Engineer: The target is a thioredoxin domain-containing protein from Dothideomycetes: MAQPIPIQSPLHLRALLSSTPVVVADFHATWCGPCHAIAPIFSQLSTTNSTPSSIVFVKIDVDAQKEIAREYGVSAMPTFLVFKEGTVVETVRGANVPALKVVVERARAWGEEISRAKKSREEERKKAEETKKSGEGEEVKGEETTVSGSYGISKGSGWKMSLS
The starting binder is a nanobody, numbered sequentially along its chain: QVQLVETGGGLVQAGGSLRLSCATSGFIPGVLFMGWYRQAPGKERELVASITPSGKTAYADSVKGRFTISRDNAKNTISLEMNSLKPDDTAVYYCNIYSLDNLERKNWGQGTQVTVSS

Modelled complex:
Amino acid sequence: MAQPIPIQSPLHLRALLSSTPVVVADFHATWCGPCHAIAPIFSQLSTTNSTPSSIVFVKIDVDAQKEIAREYGVSAMPTFLVFKEGTVVETVRGANVPALKVVVERARAWGEEISRAKKSREEERKKAEETKKSGEGEEVKGEETTVSGSYGISKGSGWKMSLS
Amino acid sequence: QVQLVETGGGLVQAGGSLRLSCATSGFIPGVLFMGWYRQAPGKERELVASITPSGKTAYADSVKGRFTISRDNAKNTISLEMNSLKPDDTAVYYCNIYSLDNLERKNWGQGTQVTVSS
Repeated sequence: MAQPIPIQSPLHLRALLSSTPVVVADFHATWCGPCHAIAPIFSQLSTTNSTPSSIVFVKIDVDAQKEIAREYGVSAMPTFLVFKEGTVVETVRGANVPALKVVVERARAWGEEISRAKKSREEERKKAEETKKSGEGEEVKGEETTVSGSYGISKGSGWKMSLS
Repeated sequence: QVQLVETGGGLVQAGGSLRLSCATSGFIPGVLFMGWYRQAPGKERELVASITPSGKTAYADSVKGRFTISRDNAKNTISLEMNSLKPDDTAVYYCNIYSLDNLERKNWGQGTQVTVSS
């Protein structure tokens, strides 16, 4: 259903990293032949796996987004990065379809796990409130990964946006 | 079917302040963020501030520290407080909701003009 989201600015990427547990990014260029060859496969993976609460797919033109490419050290195309809660956890360099499919499968699973853990944590918090109100305590110990990224107006990565 | 109404624009001297408001109506599944965009004459529309459903905000470097985006879920509005305005902030400002079903952002309101004089 959802095609890969074309990234339009550093702020656009930051907003998506803040809203979604897992983001899979295709760094490409218009002059890059292998990028064109793998793009339909990336689009299919996006339409098959995209879920707003878990995982979204983006595409980043490195010539239009030089600051983003520099920030993540992308110097060869295509390069695929997987962001887990805003932090890069996987890299696939080159038009390696089998590696990309494996990494996307893992990324989808991570997104589902994070989404499920967040829901479970919220449900246990609600039970604790109900039990405390009734005079009964129930404690659930769990480990949660924190969503990486800006919690507001933090010093950024040096993003620049020109009005002119 | 989402309707967006921007208000609060106007003429202001450099250094001044304005507060924009965006009223939204309708149901929007799959929202990734809500944002304020601006478009100066001859330029492309650009995102300047965003807020996620969980309340996380982000800003373009050109407005960081001067603009504040906020949300009132009870009234289905988002606002942009603009302080220390500069002539370069002159533009038509738009709000929009970014979702997987609205990736091209086709449903724009009329926008609200902000003009900052020197």
Where do they meet?

Analyst: Mainly along the target's helix from Leu11 to Ser19 and its nearby loops. The binder's CDR1 residues Leu32 and Phe33 lie against target Leu16, while CDR2 meets target Arg14, Ser18 and Ser19. CDR3 reaches target Ala2, Ile5, Gln8, His12 and Pro52. All structures and binding changes here are computed, not observed.

Engineer: Taking this binder as the template, describe the change in predicted affinity from mutating its valine 31 to isoleucine.

Analyst: Predicted affinity falls sharply, so the template stays. Val31, in CDR1, has no stable target contact, and the variant has no reliable binding pose. The contacts don't explain why one extra carbon costs so much.

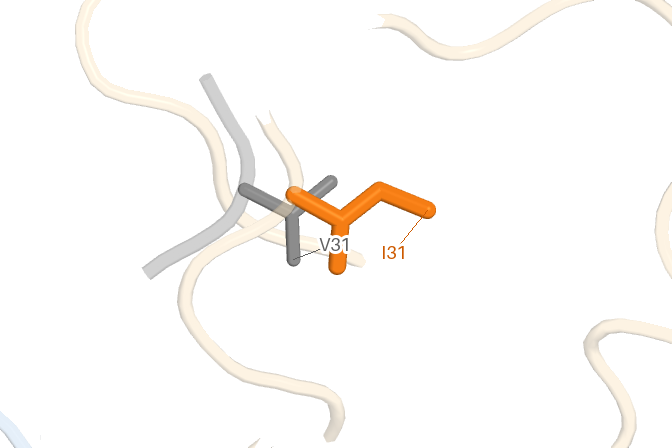
Valine 31 to isoleucine, with the old side chain gray and the new one orange; target residues, otherwise blue, are too distant to appear. Each close-up shows one of several predicted models, with close polar atoms joined by dashes; some don't hold up in repeat predictions, and the text doesn't count them.

Engineer: Do serine 54 to arginine, alanine 58 to asparagine and leucine 100 to phenylalanine hold the target more firmly than the template does?

Analyst: Yes, more firmly in the prediction, and this becomes the template. In CDR3, Phe100 keeps leucine's contacts with target Ala2 and Pro52 and adds Ser50 and Val56. In CDR2, Ala58 only grazes the helix, whereas Asn58 rests on target Arg14 and hydrogen-bonds to Ser18. Position 54 now reaches target Lys118, although both are positive. The pose shifts, and binder Leu32 loses its backbone hydrogen bond to target Ser19. The ring and the amide plausibly help, but neither is isolated.

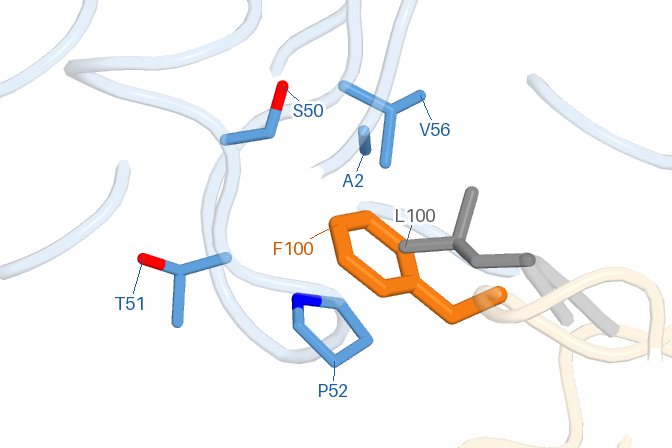
Leucine 100 to phenylalanine, with target Ala2, Ser50, Thr51, Pro52 and Val56.

Engineer: Do threonine 52 to tyrosine, threonine 57 to leucine and tyrosine 59 to isoleucine tighten or loosen the modelled complex?

Analyst: They loosen it greatly, leaving no dependable pose. In the template, Thr52 sits against target Ser18 and Ser19, Tyr59 makes a backbone hydrogen bond with target Arg14, and Thr57 has no lasting contact. A tyrosine may crowd the serines, but any of these CDR2 mutations could be responsible.

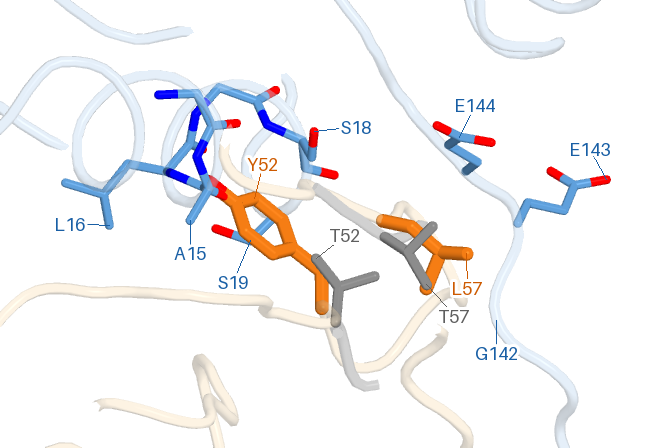
Threonine 52 to tyrosine and threonine 57 to leucine, with target residues including Arg14, Ser18 and Ser19.

Engineer: Identify the impact of phenylalanine 33 to glycine, tyrosine 59 to arginine and phenylalanine 100 to tryptophan on binding strength.

Analyst: Predicted strength drops steeply, and the binder cannot be placed with confidence. Glycine removes the ring that covers target His12, Ala15 and Leu16. Arg59 could bring positive charge near target Arg14, and tryptophan may overfill Phe100's space. Each is a plausible cost.

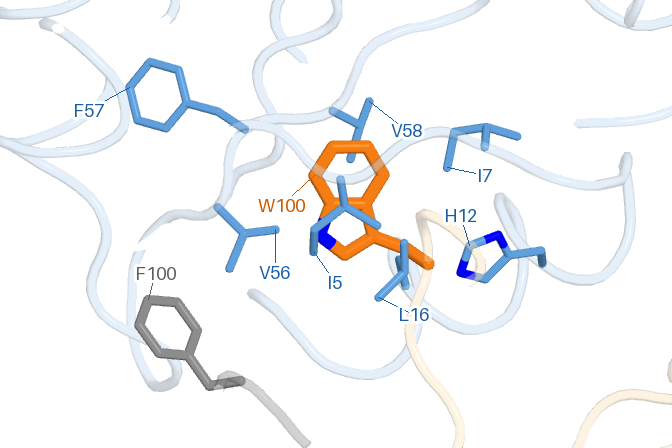
Phenylalanine 100 to tryptophan, with target residues including Ile5, Leu16 and Val56.

Engineer: What happens to predicted affinity with threonine 52 to asparagine and phenylalanine 100 to isoleucine?

Analyst: It falls a long way. Asn52 still touches target Ser19 and now hydrogen-bonds to the Ser18 backbone. Ile100 meets the same target residues as phenylalanine, and the shifted pose restores binder Leu32's bond to target Ser19. These contacts don't account for the loss: more hydrogen bonds need not mean a better design.

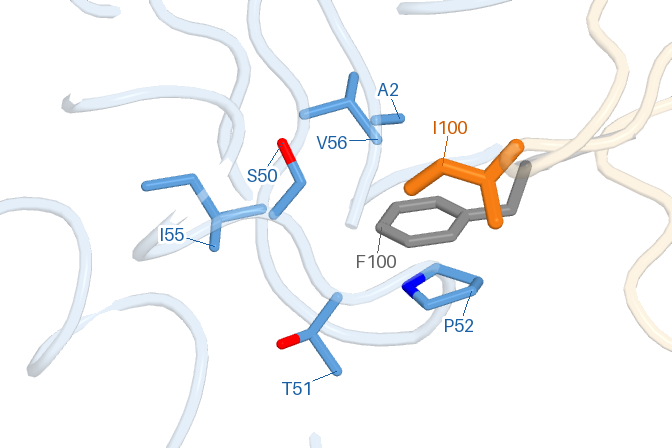
Phenylalanine 100 to isoleucine, with target Ala2, Ser50, Pro52 and Val56 among those drawn.

Engineer: Is the target held more firmly with lysine 56 to histidine, asparagine 58 to serine and tyrosine 98 to isoleucine?

Analyst: No, far less firmly in the model, with no credible pose. The template's Lys56 and Asn58 both engage target Ser18, and a shorter serine might not reach it. Tyr98, in CDR3, lies against target Ile5 and hydrogen-bonds to His12, a bond isoleucine's side chain cannot make. The effects can't be separated.

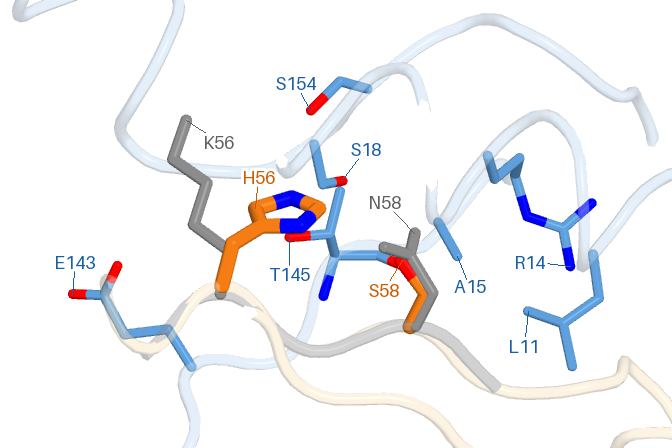
Asparagine 58 to serine and lysine 56 to histidine, with target residues including Arg14, Ala15 and Ser18.

Engineer: Does the modelled complex tighten or loosen with asparagine 58 to phenylalanine and phenylalanine 100 to leucine?

Analyst: It loosens severely, and no trustworthy pose emerges. Phe58 has no polar group to replace asparagine's bond to target Ser18. Leucine at 100 is compatible with a pose in the starting binder, which casts some suspicion on Phe58, though losing the ring at 100 may contribute.

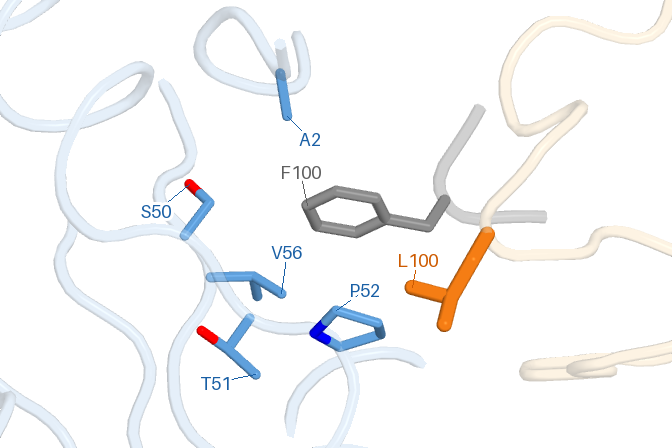
Phenylalanine 100 to leucine, with target Ala2, Ser50, Thr51, Pro52 and Val56.

Engineer: How do leucine 32 to glutamine and phenylalanine 100 to isoleucine affect binding strength?

Analyst: Computed strength decreases heavily, and the pose is uncertain. Leu32 rests on target Leu16 and Pro52, a nonpolar surface that probably suits an amide poorly. However, Ile100 also appears in an earlier weak variant, so glutamine can't take all the blame.

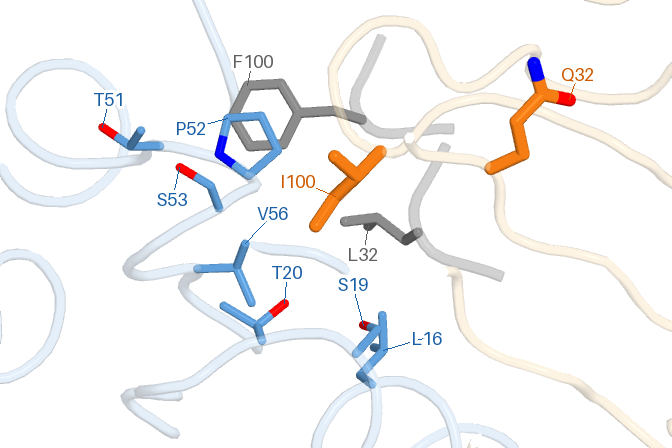
Phenylalanine 100 to isoleucine and leucine 32 to glutamine, with target residues including Leu16, Pro52 and Val56.

Engineer: Describe the predicted affinity after leucine 32 to valine, phenylalanine 33 to isoleucine and threonine 57 to serine.

Analyst: It falls sharply, without a convincing pose. Both CDR1 positions stay hydrophobic but become smaller and branch next to the backbone, so they may cover target Leu16 less well. Thr57 has no regular target contact to lose, though an indirect effect is possible.

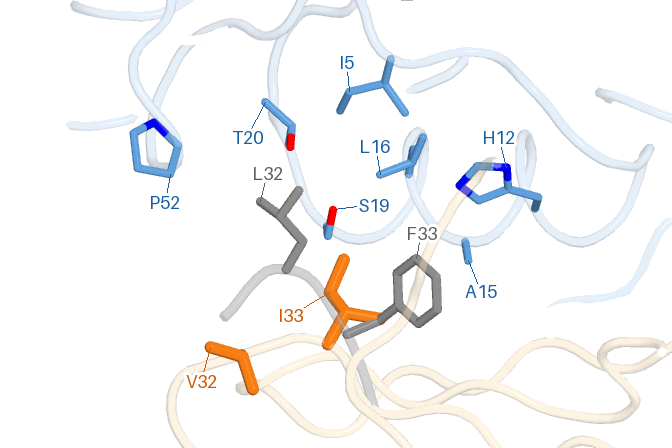
Leucine 32 to valine and phenylalanine 33 to isoleucine, with target residues including His12, Ala15, Leu16 and Pro52.

Engineer: I'm curious whether threonine 52 to leucine, threonine 57 to leucine and tyrosine 98 to isoleucine give a firmer hold.

Analyst: No, the predicted hold is much weaker, and the placement is unreliable. Leu52 swaps a small polar group beside target Ser18 and Ser19 for a larger greasy one. Leu57 and Ile98 each recur from other weak variants, so the cause remains open.

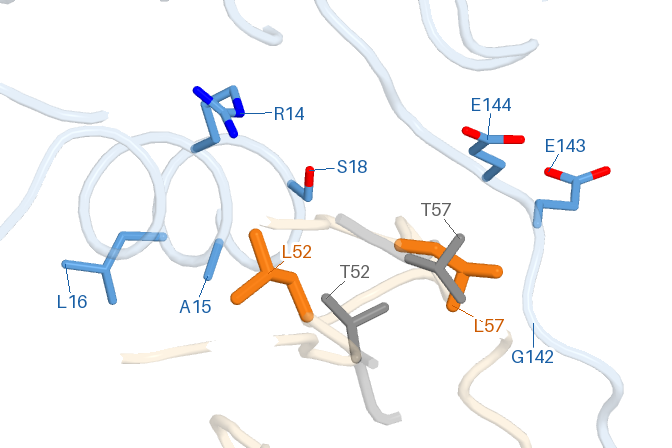
Threonine 52 to leucine and threonine 57 to leucine, with target residues including Arg14, Ala15 and Ser18.

Engineer: In the model, do leucine 32 to isoleucine and threonine 57 to phenylalanine tighten or loosen the complex?

Analyst: They loosen it drastically, with no well-defined pose. Isoleucine matches leucine's size, so its branching may fit target Leu16 and Pro52 less well. Alternatively, a bulky ring at 57 may disturb CDR2.

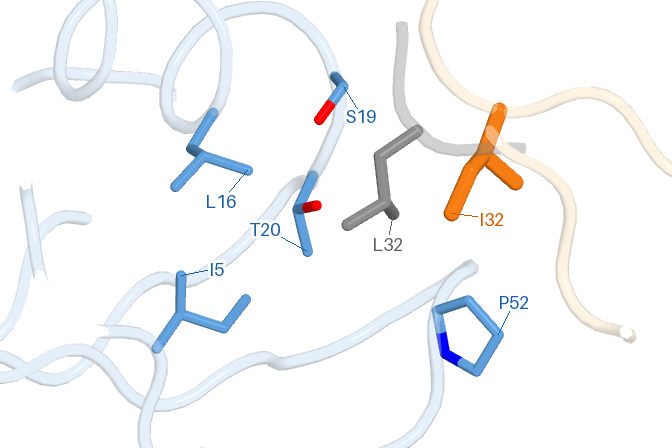
Leucine 32 to isoleucine, with target Ile5, Leu16, Ser19, Thr20 and Pro52.

Engineer: Identify the impact of isoleucine 28 to valine and tyrosine 59 to leucine.

Analyst: Predicted binding strength increases, and this variant becomes the template. Position 28, in CDR1, has no persistent target contact before or after. Leu59 keeps the backbone hydrogen bond with target Arg14, so that bond needs no ring. The pose shifts, and binder Asp61 gains a salt bridge to the same arginine. That pairing may explain the gain, but neither mutation can claim it alone.

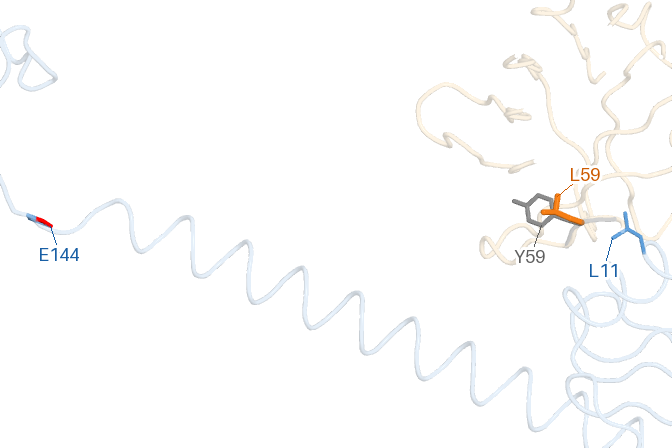
Tyrosine 59 to leucine, with target Leu11 and Glu144.

Engineer: How does predicted affinity respond to leucine 32 to valine, phenylalanine 33 to isoleucine and phenylalanine 100 to methionine?

Analyst: It drops steeply, and no reliable pose remains. The smaller CDR1 pair again may leave target Leu16 poorly covered, while flexible methionine replaces the rigid ring against target Pro52 and Val56. Two poor results now share that pair, which is suggestive but not proof.

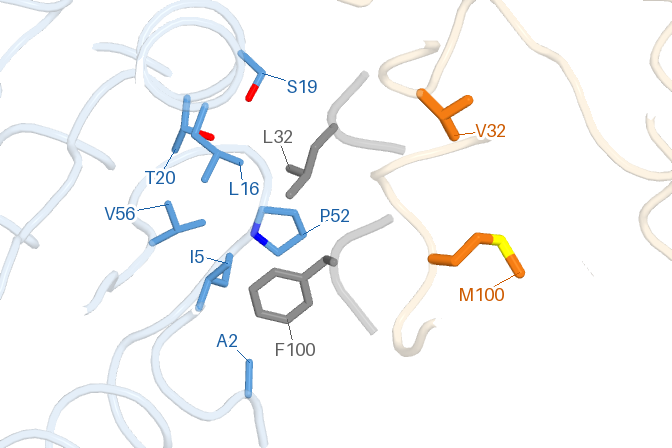
Phenylalanine 100 to methionine and leucine 32 to valine, with target residues including Ala2, Leu16, Pro52 and Val56.

Engineer: Does phenylalanine 33 to leucine leave the target more firmly bound?

Analyst: No, far less firmly by prediction, with no dependable pose. Here the mutation stands alone. Leucine is hydrophobic too, so the surface formed by target His12, Ala15 and Leu16 seems to need the ring's breadth or flatness. The glycine and isoleucine variants fit that reading.

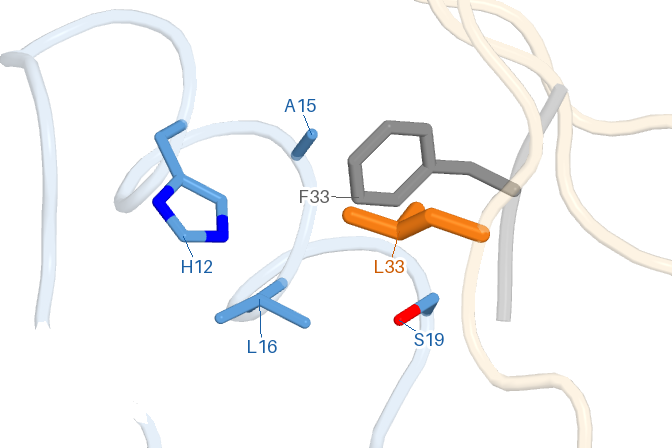
Phenylalanine 33 to leucine, with target His12, Ala15, Leu16 and Ser19.

Engineer: Do glycine 30 to asparagine, valine 31 to isoleucine and leucine 103 to proline tighten or loosen the modelled complex?

Analyst: They tighten it, giving a new template. Two CDR1 positions without stable contacts gain them: Asn30 meets target Pro52, and Ile31 meets target Trp159. In CDR3, Pro103 gives up leucine's contact with target Ile5, and the shifted pose loses binder Asp61's salt bridge. The added packing may outweigh those losses. Ile31 alone is very unfavorable in the starting binder, so its effect evidently depends on context.

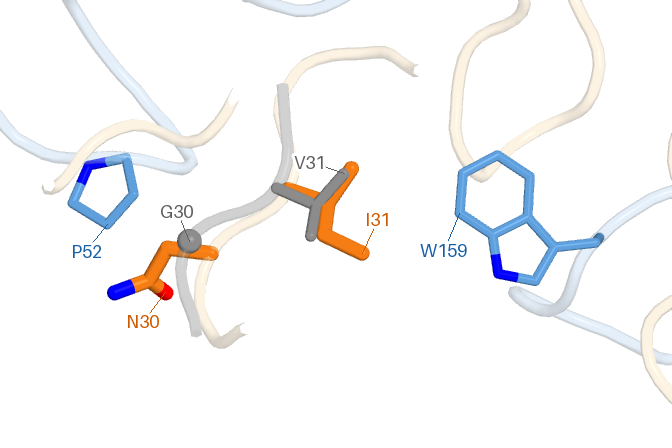
Glycine 30 to asparagine and valine 31 to isoleucine, with target Pro52 and Trp159.

Engineer: What do asparagine 30 to glycine, arginine 54 to serine and phenylalanine 100 to leucine do to binding strength?

Analyst: Predicted strength decreases, so the template stands. Gly30 only brushes target Pro52. Ser54 loses arginine's packing against target Lys118 and the salt bridge it makes to Glu122 in this template. Leu100 keeps target Ser50, Pro52 and Val56 but loses Ala2 and Thr51. The pose shifts and binder Leu32 regains target Leu16 and Pro52, apparently too little to compensate.

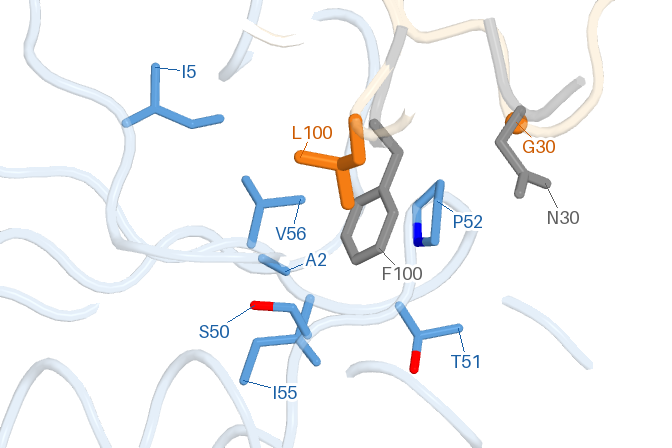
Phenylalanine 100 to leucine and asparagine 30 to glycine, with target residues including Ala2, Thr51, Pro52 and Val56.

Engineer: Describe the change in predicted affinity from tyrosine 98 to histidine.

Analyst: Predicted affinity rises, and the mutation is kept. Tyr98 touches and hydrogen-bonds to target His12, whereas His98 has no consistent target contact. In the shifted pose, binder Leu32 gains target Leu16, framework Leu47 gains target His12, and binder Glu104 gains target Pro6. The smaller ring may let its neighbors settle closer.

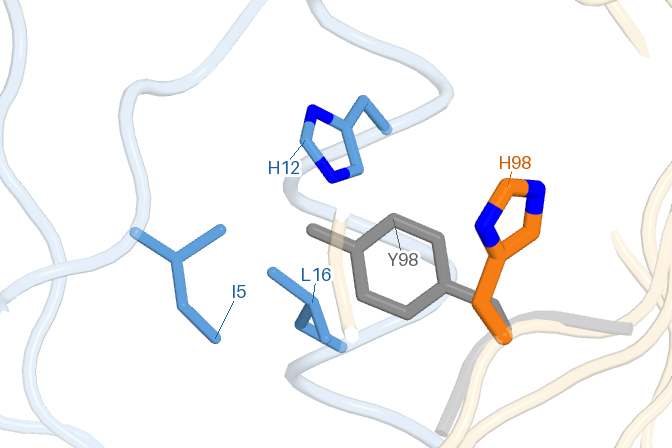
Tyrosine 98 to histidine, with target Ile5, His12 and Leu16.

Engineer: Which design is best overall?

Analyst: That last variant, with a confidently modelled interface and far stronger predicted binding than the start. It carries Val28, Asn30, Ile31, Arg54, Asn58, Leu59, His98, Phe100 and Pro103.
Its sequence is: QVQLVETGGGLVQAGGSLRLSCATSGFVPNILFMGWYRQAPGKERELVASITPRGKTNLADSVKGRFTISRDNAKNTISLEMNSLKPDDTAVYYCNIHSFDNPERKNWGQGTQVTVSS

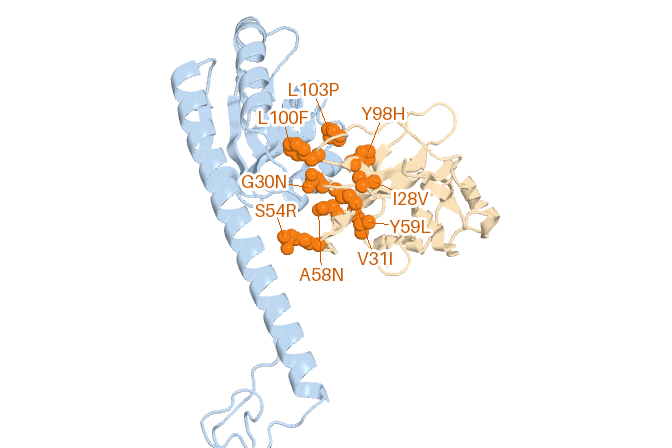
The whole final complex, with the target pale blue, the binder pale orange and the mutated side chains as orange spheres.

Engineer: What does this target want from a binder?

Analyst: The predictions favor nonpolar cover for the helix and neighboring loops. The clearest case is binder Phe33 over target His12, Ala15 and Leu16. They also favor Leu32 against target Leu16 and Phe100 against target Ala2, Ser50, Thr51, Pro52 and Val56, though that evidence comes from combined mutations.

Near target Arg14, Ser18 and Ser19, they favor the binder's polar Thr52, Lys56 and Asn58, plus a backbone hydrogen bond from Leu59. At binder position 98, histidine beats tyrosine despite losing a hydrogen bond. The binder's Asn30, Arg54 and Pro103 belong to the best design without being individually established.

The predictions argue against shrinking binder position 33 and, less certainly, against bulky hydrophobic residues at 52, 57 or 58 and replacements for Leu32 or Phe100.